The target is a cytokinin riboside 5'-monophosphate phosphoribohydrolase from Kickxellomycotina fungi, and the binder is a helical miniprotein of 88 residues.

Target sequence: MTSSNLVCVFCASHDSPDASYNEVANQLGELLAKSSYGLVYGGGGRGLMGRVARSVSSNKGDVLGIIPRALTRLEGCSEVGRTITVDSMHERKSLMNEHAMAFISLPGGFGTMEELLEITTWSQLSIHSKPVIVLNTNGFYDALKEFINKAVEAGFVQKENRDIIKFVDTPEEAIQAIKEYKAPNTRYGLNWGKEQV

Starting binder: SEDARIAEALREKLRAAIYEVGISPEQATDVLSHLMRQRLGSEPRPEKLEFDQALDAAAARYDPDDKEGFIEELVSLAMALIQQDARR

Backbone model:
Amino acid sequence: MTSSNLVCVFCASHDSPDASYNEVANQLGELLAKSSYGLVYGGGGRGLMGRVARSVSSNKGDVLGIIPRALTRLEGCSEVGRTITVDSMHERKSLMNEHAMAFISLPGGFGTMEELLEITTWSQLSIHSKPVIVLNTNGFYDALKEFINKAVEAGFVQKENRDIIKFVDTPEEAIQAIKEYKAPNTRYGLNWGKEQV
Amino acid sequence: SEDARIAEALREKLRAAIYEVGISPEQATDVLSHLMRQRLGSEPRPEKLEFDQALDAAAARYDPDDKEGFIEELVSLAMALIQQDARR
Repeated sequence: MTSSNLVCVFCASHDSPDASYNEVANQLGELLAKSSYGLVYGGGGRGLMGRVARSVSSNKGDVLGIIPRALTRLEGCSEVGRTITVDSMHERKSLMNEHAMAFISLPGGFGTMEELLEITTWSQLSIHSKPVIVLNTNGFYDALKEFINKAVEAGFVQKENRDIIKFVDTPEEAIQAIKEYKAPNTRYGLNWGKEQV
Repeated sequence: SEDARIAEALREKLRAAIYEVGISPEQATDVLSHLMRQRLGSEPRPEKLEFDQALDAAAARYDPDDKEGFIEELVSLAMALIQQDARR
């Protein structure tokens, strides 16, 4: 089993009382695996997070969880795939970026928003140029889309950087967006590579 | 010297990220931790954990009226780690 095409998924650690959110998580996991992608994720076994992991695994996709040692008792360990345990949140973020060829956010709470916005900022800083996809199930992220438009209008986000996040409505569109993705050309252009530092 | 070149490059990039992009002190520590991992390799090291802990402490002491002091603290921490690694 190869792990060279891992997609990082950010999502809720709880199920939704609206089953449609839960089912989209299952559908995304199945489609990732059937499209020859694996999963890298936060390592938890609950909620949408657990659903994506189990769905990828049951469809024979590679699954890699990255969980902080301090959280292993709280989150419950996933029994699917393999797990890397890390000793800091800094290392968790670094490893998730290193292993991921693309990022997909499903609906979730504040933790999901934090993860999405952080990797968006890393793209803004040119730390990576990887696809950043938001799966907008039931219009869940419409308010975020509006917020970003307002931030651009007010001058807090450069117009071109609005395109770092690609919003899609279905798992099939998410897979297609990964294949078609082009990072904006006018990001800050900071070079964080070893040769420069 | 090579150390002086590296320190100045780090200072310039951190300054741009903080002043031009407007990243938070927590974001700056995450970026710097990631950069040091890329430079030093992925093998677990006690000194990298101590470095990450020092970054968190620096962010907790952050004074928005002293951005340059914060940048210099981060640069100093990174250079100490780089110099420690060079003696391995």

The site includes a helical stretch of the target from H90 to E98, another carrying W122 and L125, and loops bearing I127, Y188, L190 and W192. All structures and binding outcomes here come from computer prediction, not measurement. Each step changes the parent, meaning the best design so far.

## Step 1: Position 13

What does K13F do? In the binder's first helix, K13 hydrogen-bonds to the backbone of target N191 and lies against W192 and V197.

The design is predicted to bind more tightly and becomes the parent. F13 settles against target L125, G189 and L190, while binder I6 and L10 now meet W192. An aromatic ring probably suits this greasy patch better than a charged lysine.

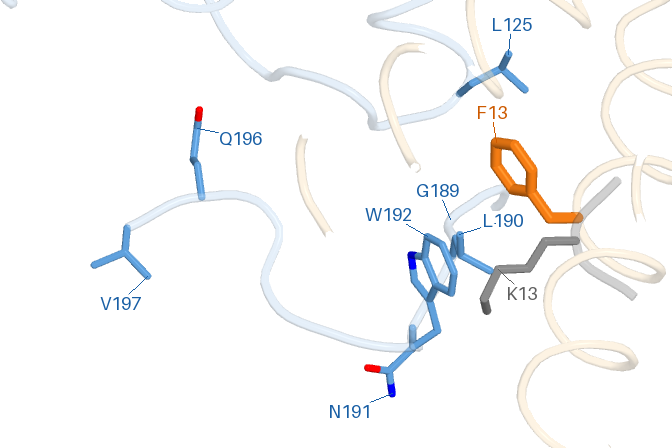
K13F near target L125, L190, N191 and W192, with the old side chain gray, the new one orange and target residues blue. Only one of the repeated predictions is pictured each time, with dashes for its possible hydrogen bonds; the text goes by what most predictions agree on, which may be fewer bonds.

## Step 2: Positions 9, 10 and 36

How does A9D + L10I + M36L fare? Binder A9 grazes target L190, L10 rests on L190 and W192, and M36, in the second helix, touches W192.

Predicted binding is essentially unchanged, so the parent stays. D9 still grazes L190, I10 keeps only W192, and L36 has no lasting contact. The lost contacts may be dispensable.

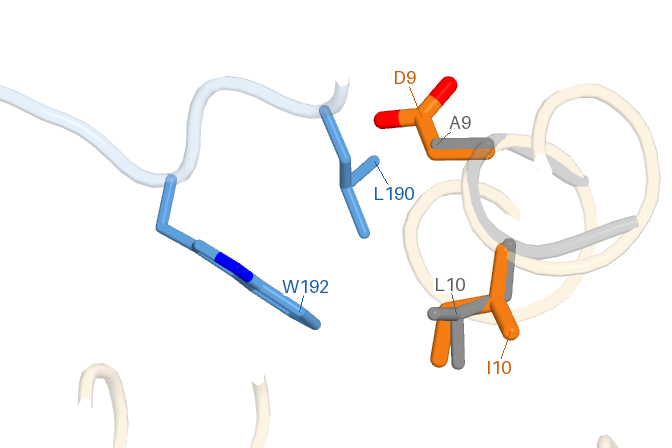
A9D and L10I beside target L190 and W192.

## Step 3: Positions 31, 34 and 38

What follows from V31Y + H34Y + Q38H, all in the second helix? V31 sits against target W122 and I127. H34 hydrogen-bonds to S94 and touches N97, E98 and W122, while Q38 brushes E195.

The modelled interaction gets much weaker, and the changes are dropped. Y31 trades W122 for L125, Y34 hydrogen-bonds to N97 instead of S94, and H38 skims G193. Two neighboring tyrosines may crowd the surface, though no single change can be blamed.

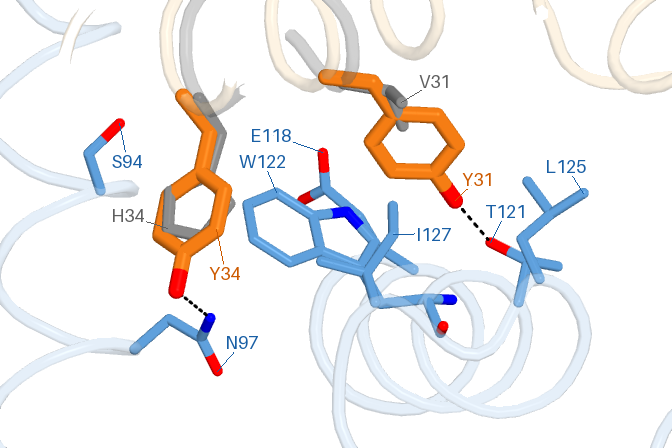
V31Y and H34Y among target S94, N97, W122, L125 and I127.

## Step 4: Position 10

What about L10I alone? The parent's leucine contacts target L190 and W192.

Predicted binding holds level, and the parent is kept. I10 retains W192 without L190, and binder R5 gains a salt bridge to E195 while E20 loses its hydrogen bond to Y188. Either aliphatic shape seems adequate here.

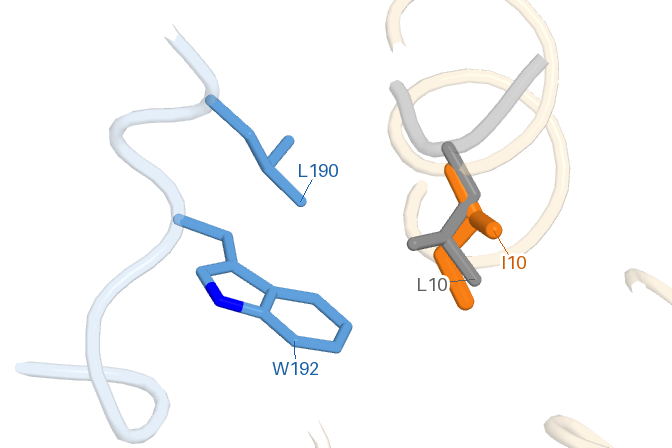
L10I next to target L190 and W192.

## Step 5: Positions 21, 30 and 39

Where does V21Q + D30Y + R39M lead? Binder V21 touches target L125 and Y188, and R39 lies on W192. D30 hydrogen-bonds to H90 and forms a salt bridge with K93, though it sits near the like-charged E118.

This variant is predicted to bind worse and is set aside. Q21 adds a hydrogen bond to Q124, and M39 stays on W192. Y30 leans on M89, H90 and K93 without the aspartate's polar bonds, a plausible but unisolated cost.

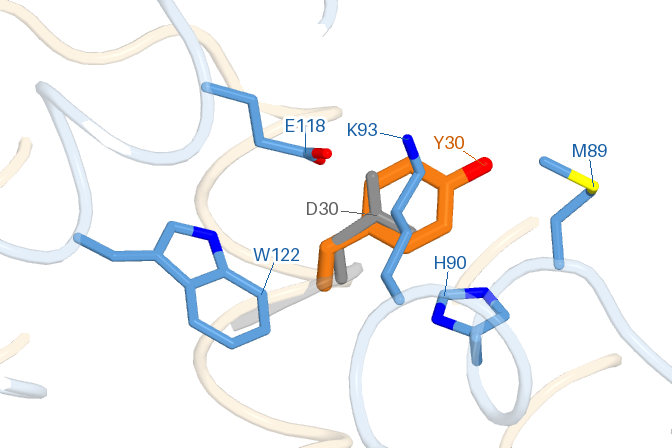
D30Y with target M89, H90, K93 and E118.

## Step 6: Positions 10, 34 and 83

What happens with L10I + H34Y + Q83R? L10 meets target L190 and W192, H34 hydrogen-bonds to S94, and Q83, in the fourth helix, has no regular target contact.

The design is expected to bind about as well as the parent, which remains. I10 keeps W192 and R83 stays clear of the target. Y34 hydrogen-bonds to N97 and reaches I127, apparently an acceptable exchange. That shifts suspicion in step 3 toward V31Y, Q38H or the combination.

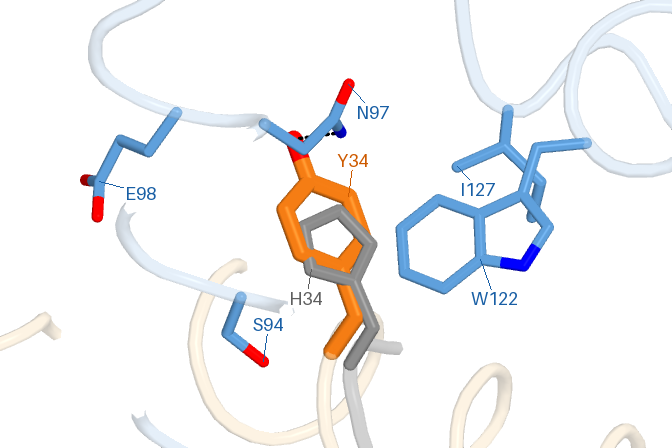
H34Y amid target S94, N97, W122 and I127.

## Step 7: Position 38

What is the effect of Q38Y? The binder's glutamine only brushes target E195.

Predicted binding is weaker, so Q38 stays. Y38 makes just glancing contact with E195 and V197. The contacts do not explain the decline.

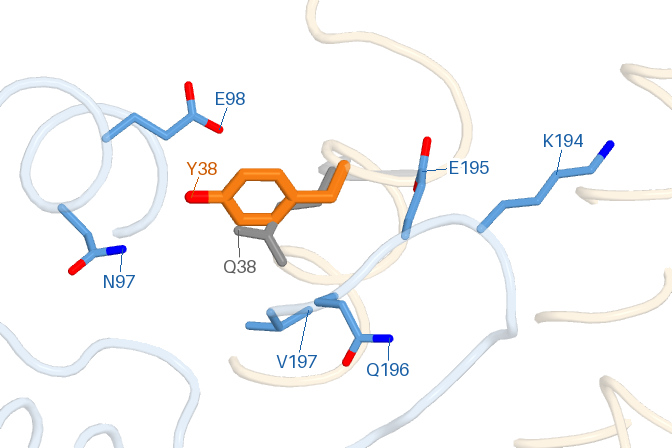
Q38Y near target E195 and V197.

## Step 8: Positions 33, 38 and 49

How does S33R + Q38Y + L49R compare? S33 rests on target H90, Q38 skims E195, and L49, in the third helix, grazes D87.

It is expected to be a much weaker binder and is discarded. Y38 hydrogen-bonds to the E195 backbone and meets Q196 and V197, but R33 hardly reaches H90 and R49 loses D87. Binder D30 and D52 also pack less against K93 and H90, respectively. The drop exceeds that of Q38Y alone, so one or both arginines probably add to it.

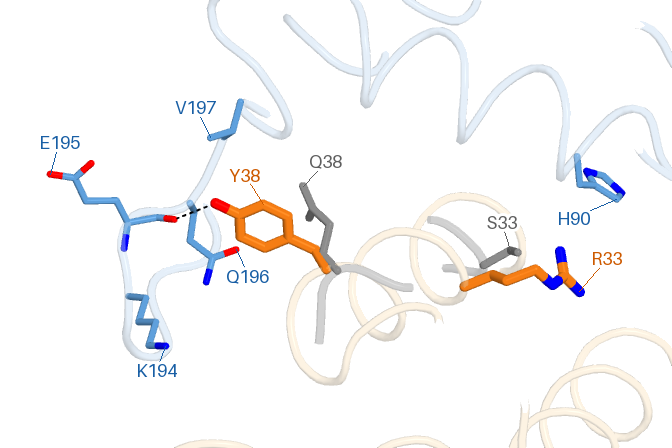
S33R and Q38Y with target H90, E195, Q196 and V197.

## Step 9: Position 9

What does A9D do by itself? The binder's alanine makes faint contact with target L190.

The modelled interaction is about the same, leaving the parent in place. D9 touches L190 just as lightly, so this position is probably peripheral enough to accept a charge.

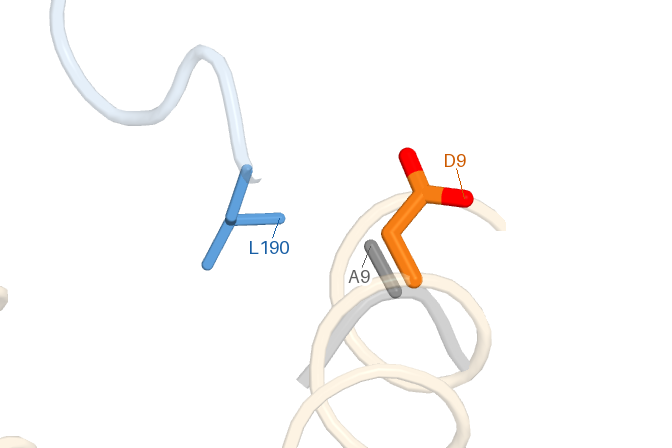
A9D beside target L190.

## Step 10: Positions 13, 29 and 39

What comes of F13L + T29L + R39W? Binder F13 lies against target L125, G189 and L190, T29 grazes H90, and R39 rests on W192.

The design is predicted to bind more weakly and is not kept. L29 now presses on H90, and W39 extends to G193 and K194, with a backbone hydrogen bond to the latter. L13 loses G189. Giving up the ring from step 1 may outweigh those additions, though F13L is not tested alone.

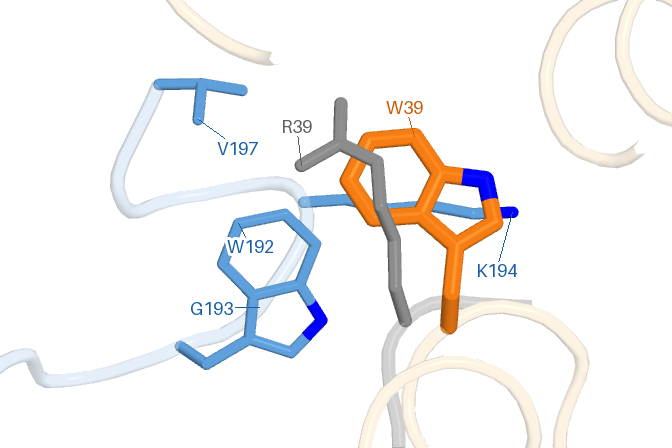
R39W by target W192, G193 and K194.

## Step 11: Positions 10, 21 and 56

How does L10Y + V21F + D56H turn out? L10 contacts target L190 and W192, V21 contacts L125 and Y188, and D56, in the third helix, hydrogen-bonds to H90.

Predicted binding is far weaker, and the parent stands. The binder cannot be placed reliably, so there are no new contacts to read. Extra bulk or the loss of an acidic partner for H90 could be responsible.

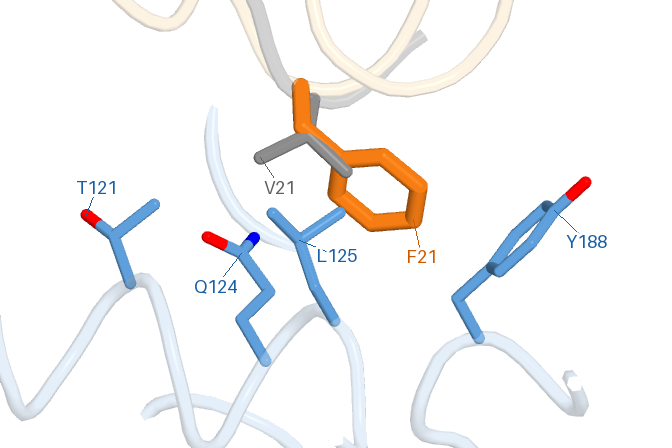
V21F with target Q124, L125 and Y188.

## Step 12: Positions 31, 37 and 38

What about V31L + R37A + Q38K? V31 sits on target W122 and I127, R37 touches L95 and forms a salt bridge with E98, and Q38 brushes E195.

The modelled interaction gets weaker, so none is carried forward. L31 keeps I127 but loses W122, A37 merely grazes S94, and K38 skims I127. Poorer packing at 31 and the missing salt bridge are both candidate causes.

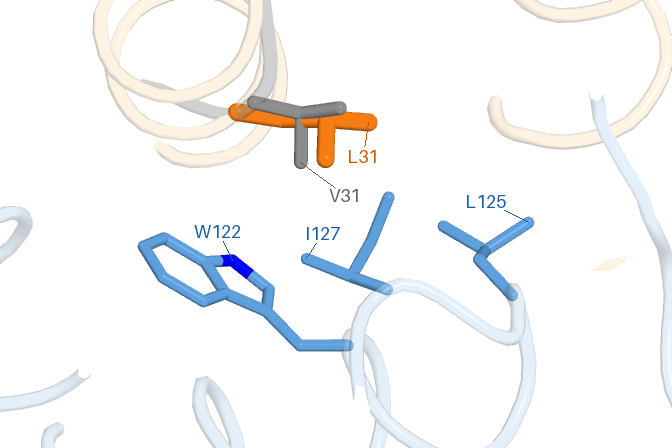
V31L against target W122, L125 and I127.

## Step 13: Positions 31, 34 and 39

What results from V31Y + H34T + R39D? Binder V31 and H34 both touch target W122, H34 also hydrogen-bonds to S94, and R39 lies on W192.

This design is predicted to bind far worse and is dropped. No dependable arrangement emerges. V31Y also appears in the steep decline of step 3, although shortening residue 34 or reversing the charge at 39 could contribute.

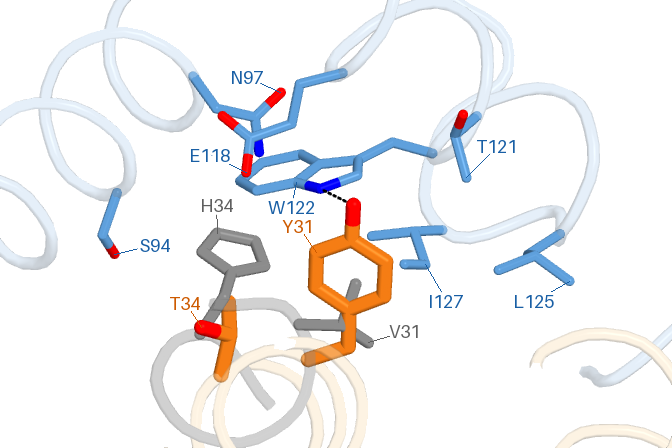
V31Y and H34T near target S94, N97, W122 and I127.

## Step 14: Positions 9, 30 and 31

Where does A9F + D30M + V31F leave the design? A9 grazes target L190, D30 bonds to H90 and K93, and V31 meets W122 and I127.

It is expected to be a far weaker binder, and the parent is retained. The complex is too uncertain to inspect. Methionine cannot form the aspartate's salt bridge, and a ring at 31 may not fit, but these effects cannot be separated.

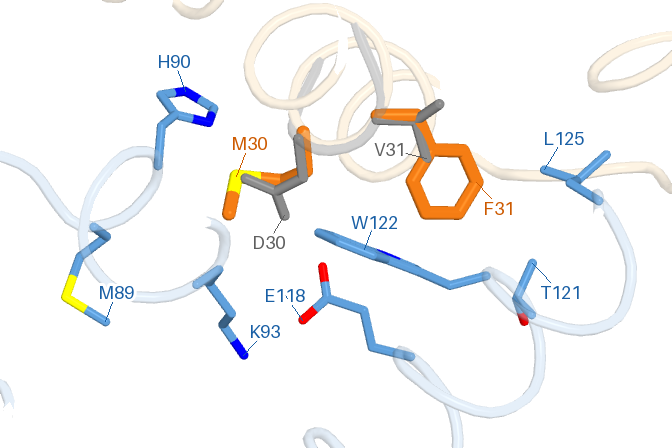
D30M and V31F among target H90, K93, E118 and W122.

## Step 15: Positions 9, 14 and 48

What does A9D + L14F + K48Y do? A9 skims target L190, while L14 in the first helix and K48 in the third make no lasting target contact in the parent.

The design is predicted to bind much more tightly and becomes the parent. D9 still skims L190, and neither F14 nor Y48 holds a target contact. Elsewhere, binder S42 gains a hydrogen bond to E98 as R37 loses its salt bridge there, and D52 packs against S88.

These shifts do not readily explain so large a gain. A9D alone makes little difference, so F14, Y48 or the combination may act indirectly, perhaps by steadying the binder's helices.

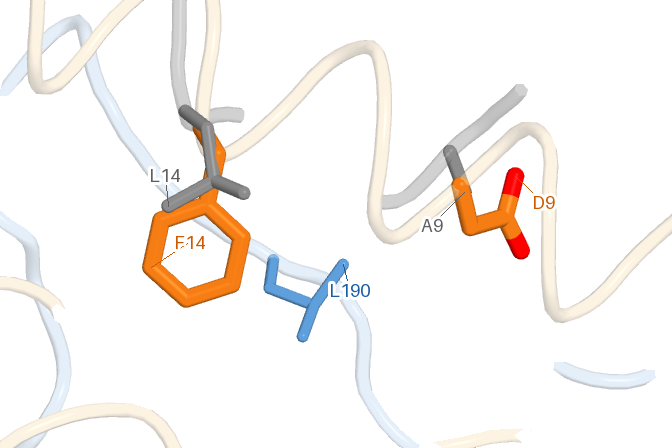
A9D and L14F, with target L190.

## What this target wants

The best design overall is A9D + K13F + L14F + K48Y, predicted to bind far better than the start.

Final sequence: SEDARIAEDLREFFRAAIYEVGISPEQATDVLSHLMRQRLGSEPRPEYLEFDQALDAAAARYDPDDKEGFIEELVSLAMALIQQDARR

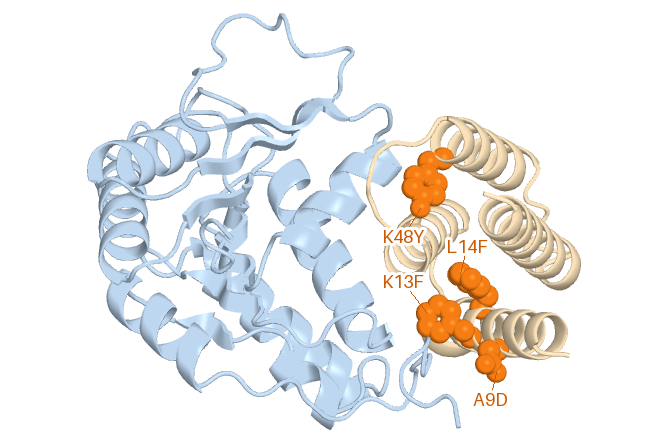
The final complex, with the target pale blue, the binder pale orange and side chains that differ from the start as orange spheres.

The predictions favor nonpolar cover for target L125, Y188, L190 and W192: phenylalanine at binder position 13, leucine or isoleucine at 10, and valine at 21. They favor a compact valine at 31 against W122 and I127, with histidine or tyrosine at 34. On the polar side, the best design keeps D30, D52 and D56 around target S88, H90 and K93, with a small S33 beside H90. F14 and Y48 are best carried together, since their roles are unresolved.

The predictions argue against tyrosine at 38. Designs that enlarge V31 or replace V21, D30 or R39 are also all predicted to bind worse, though each carries other changes. Extra contacts alone are a poor guide to stronger predicted binding.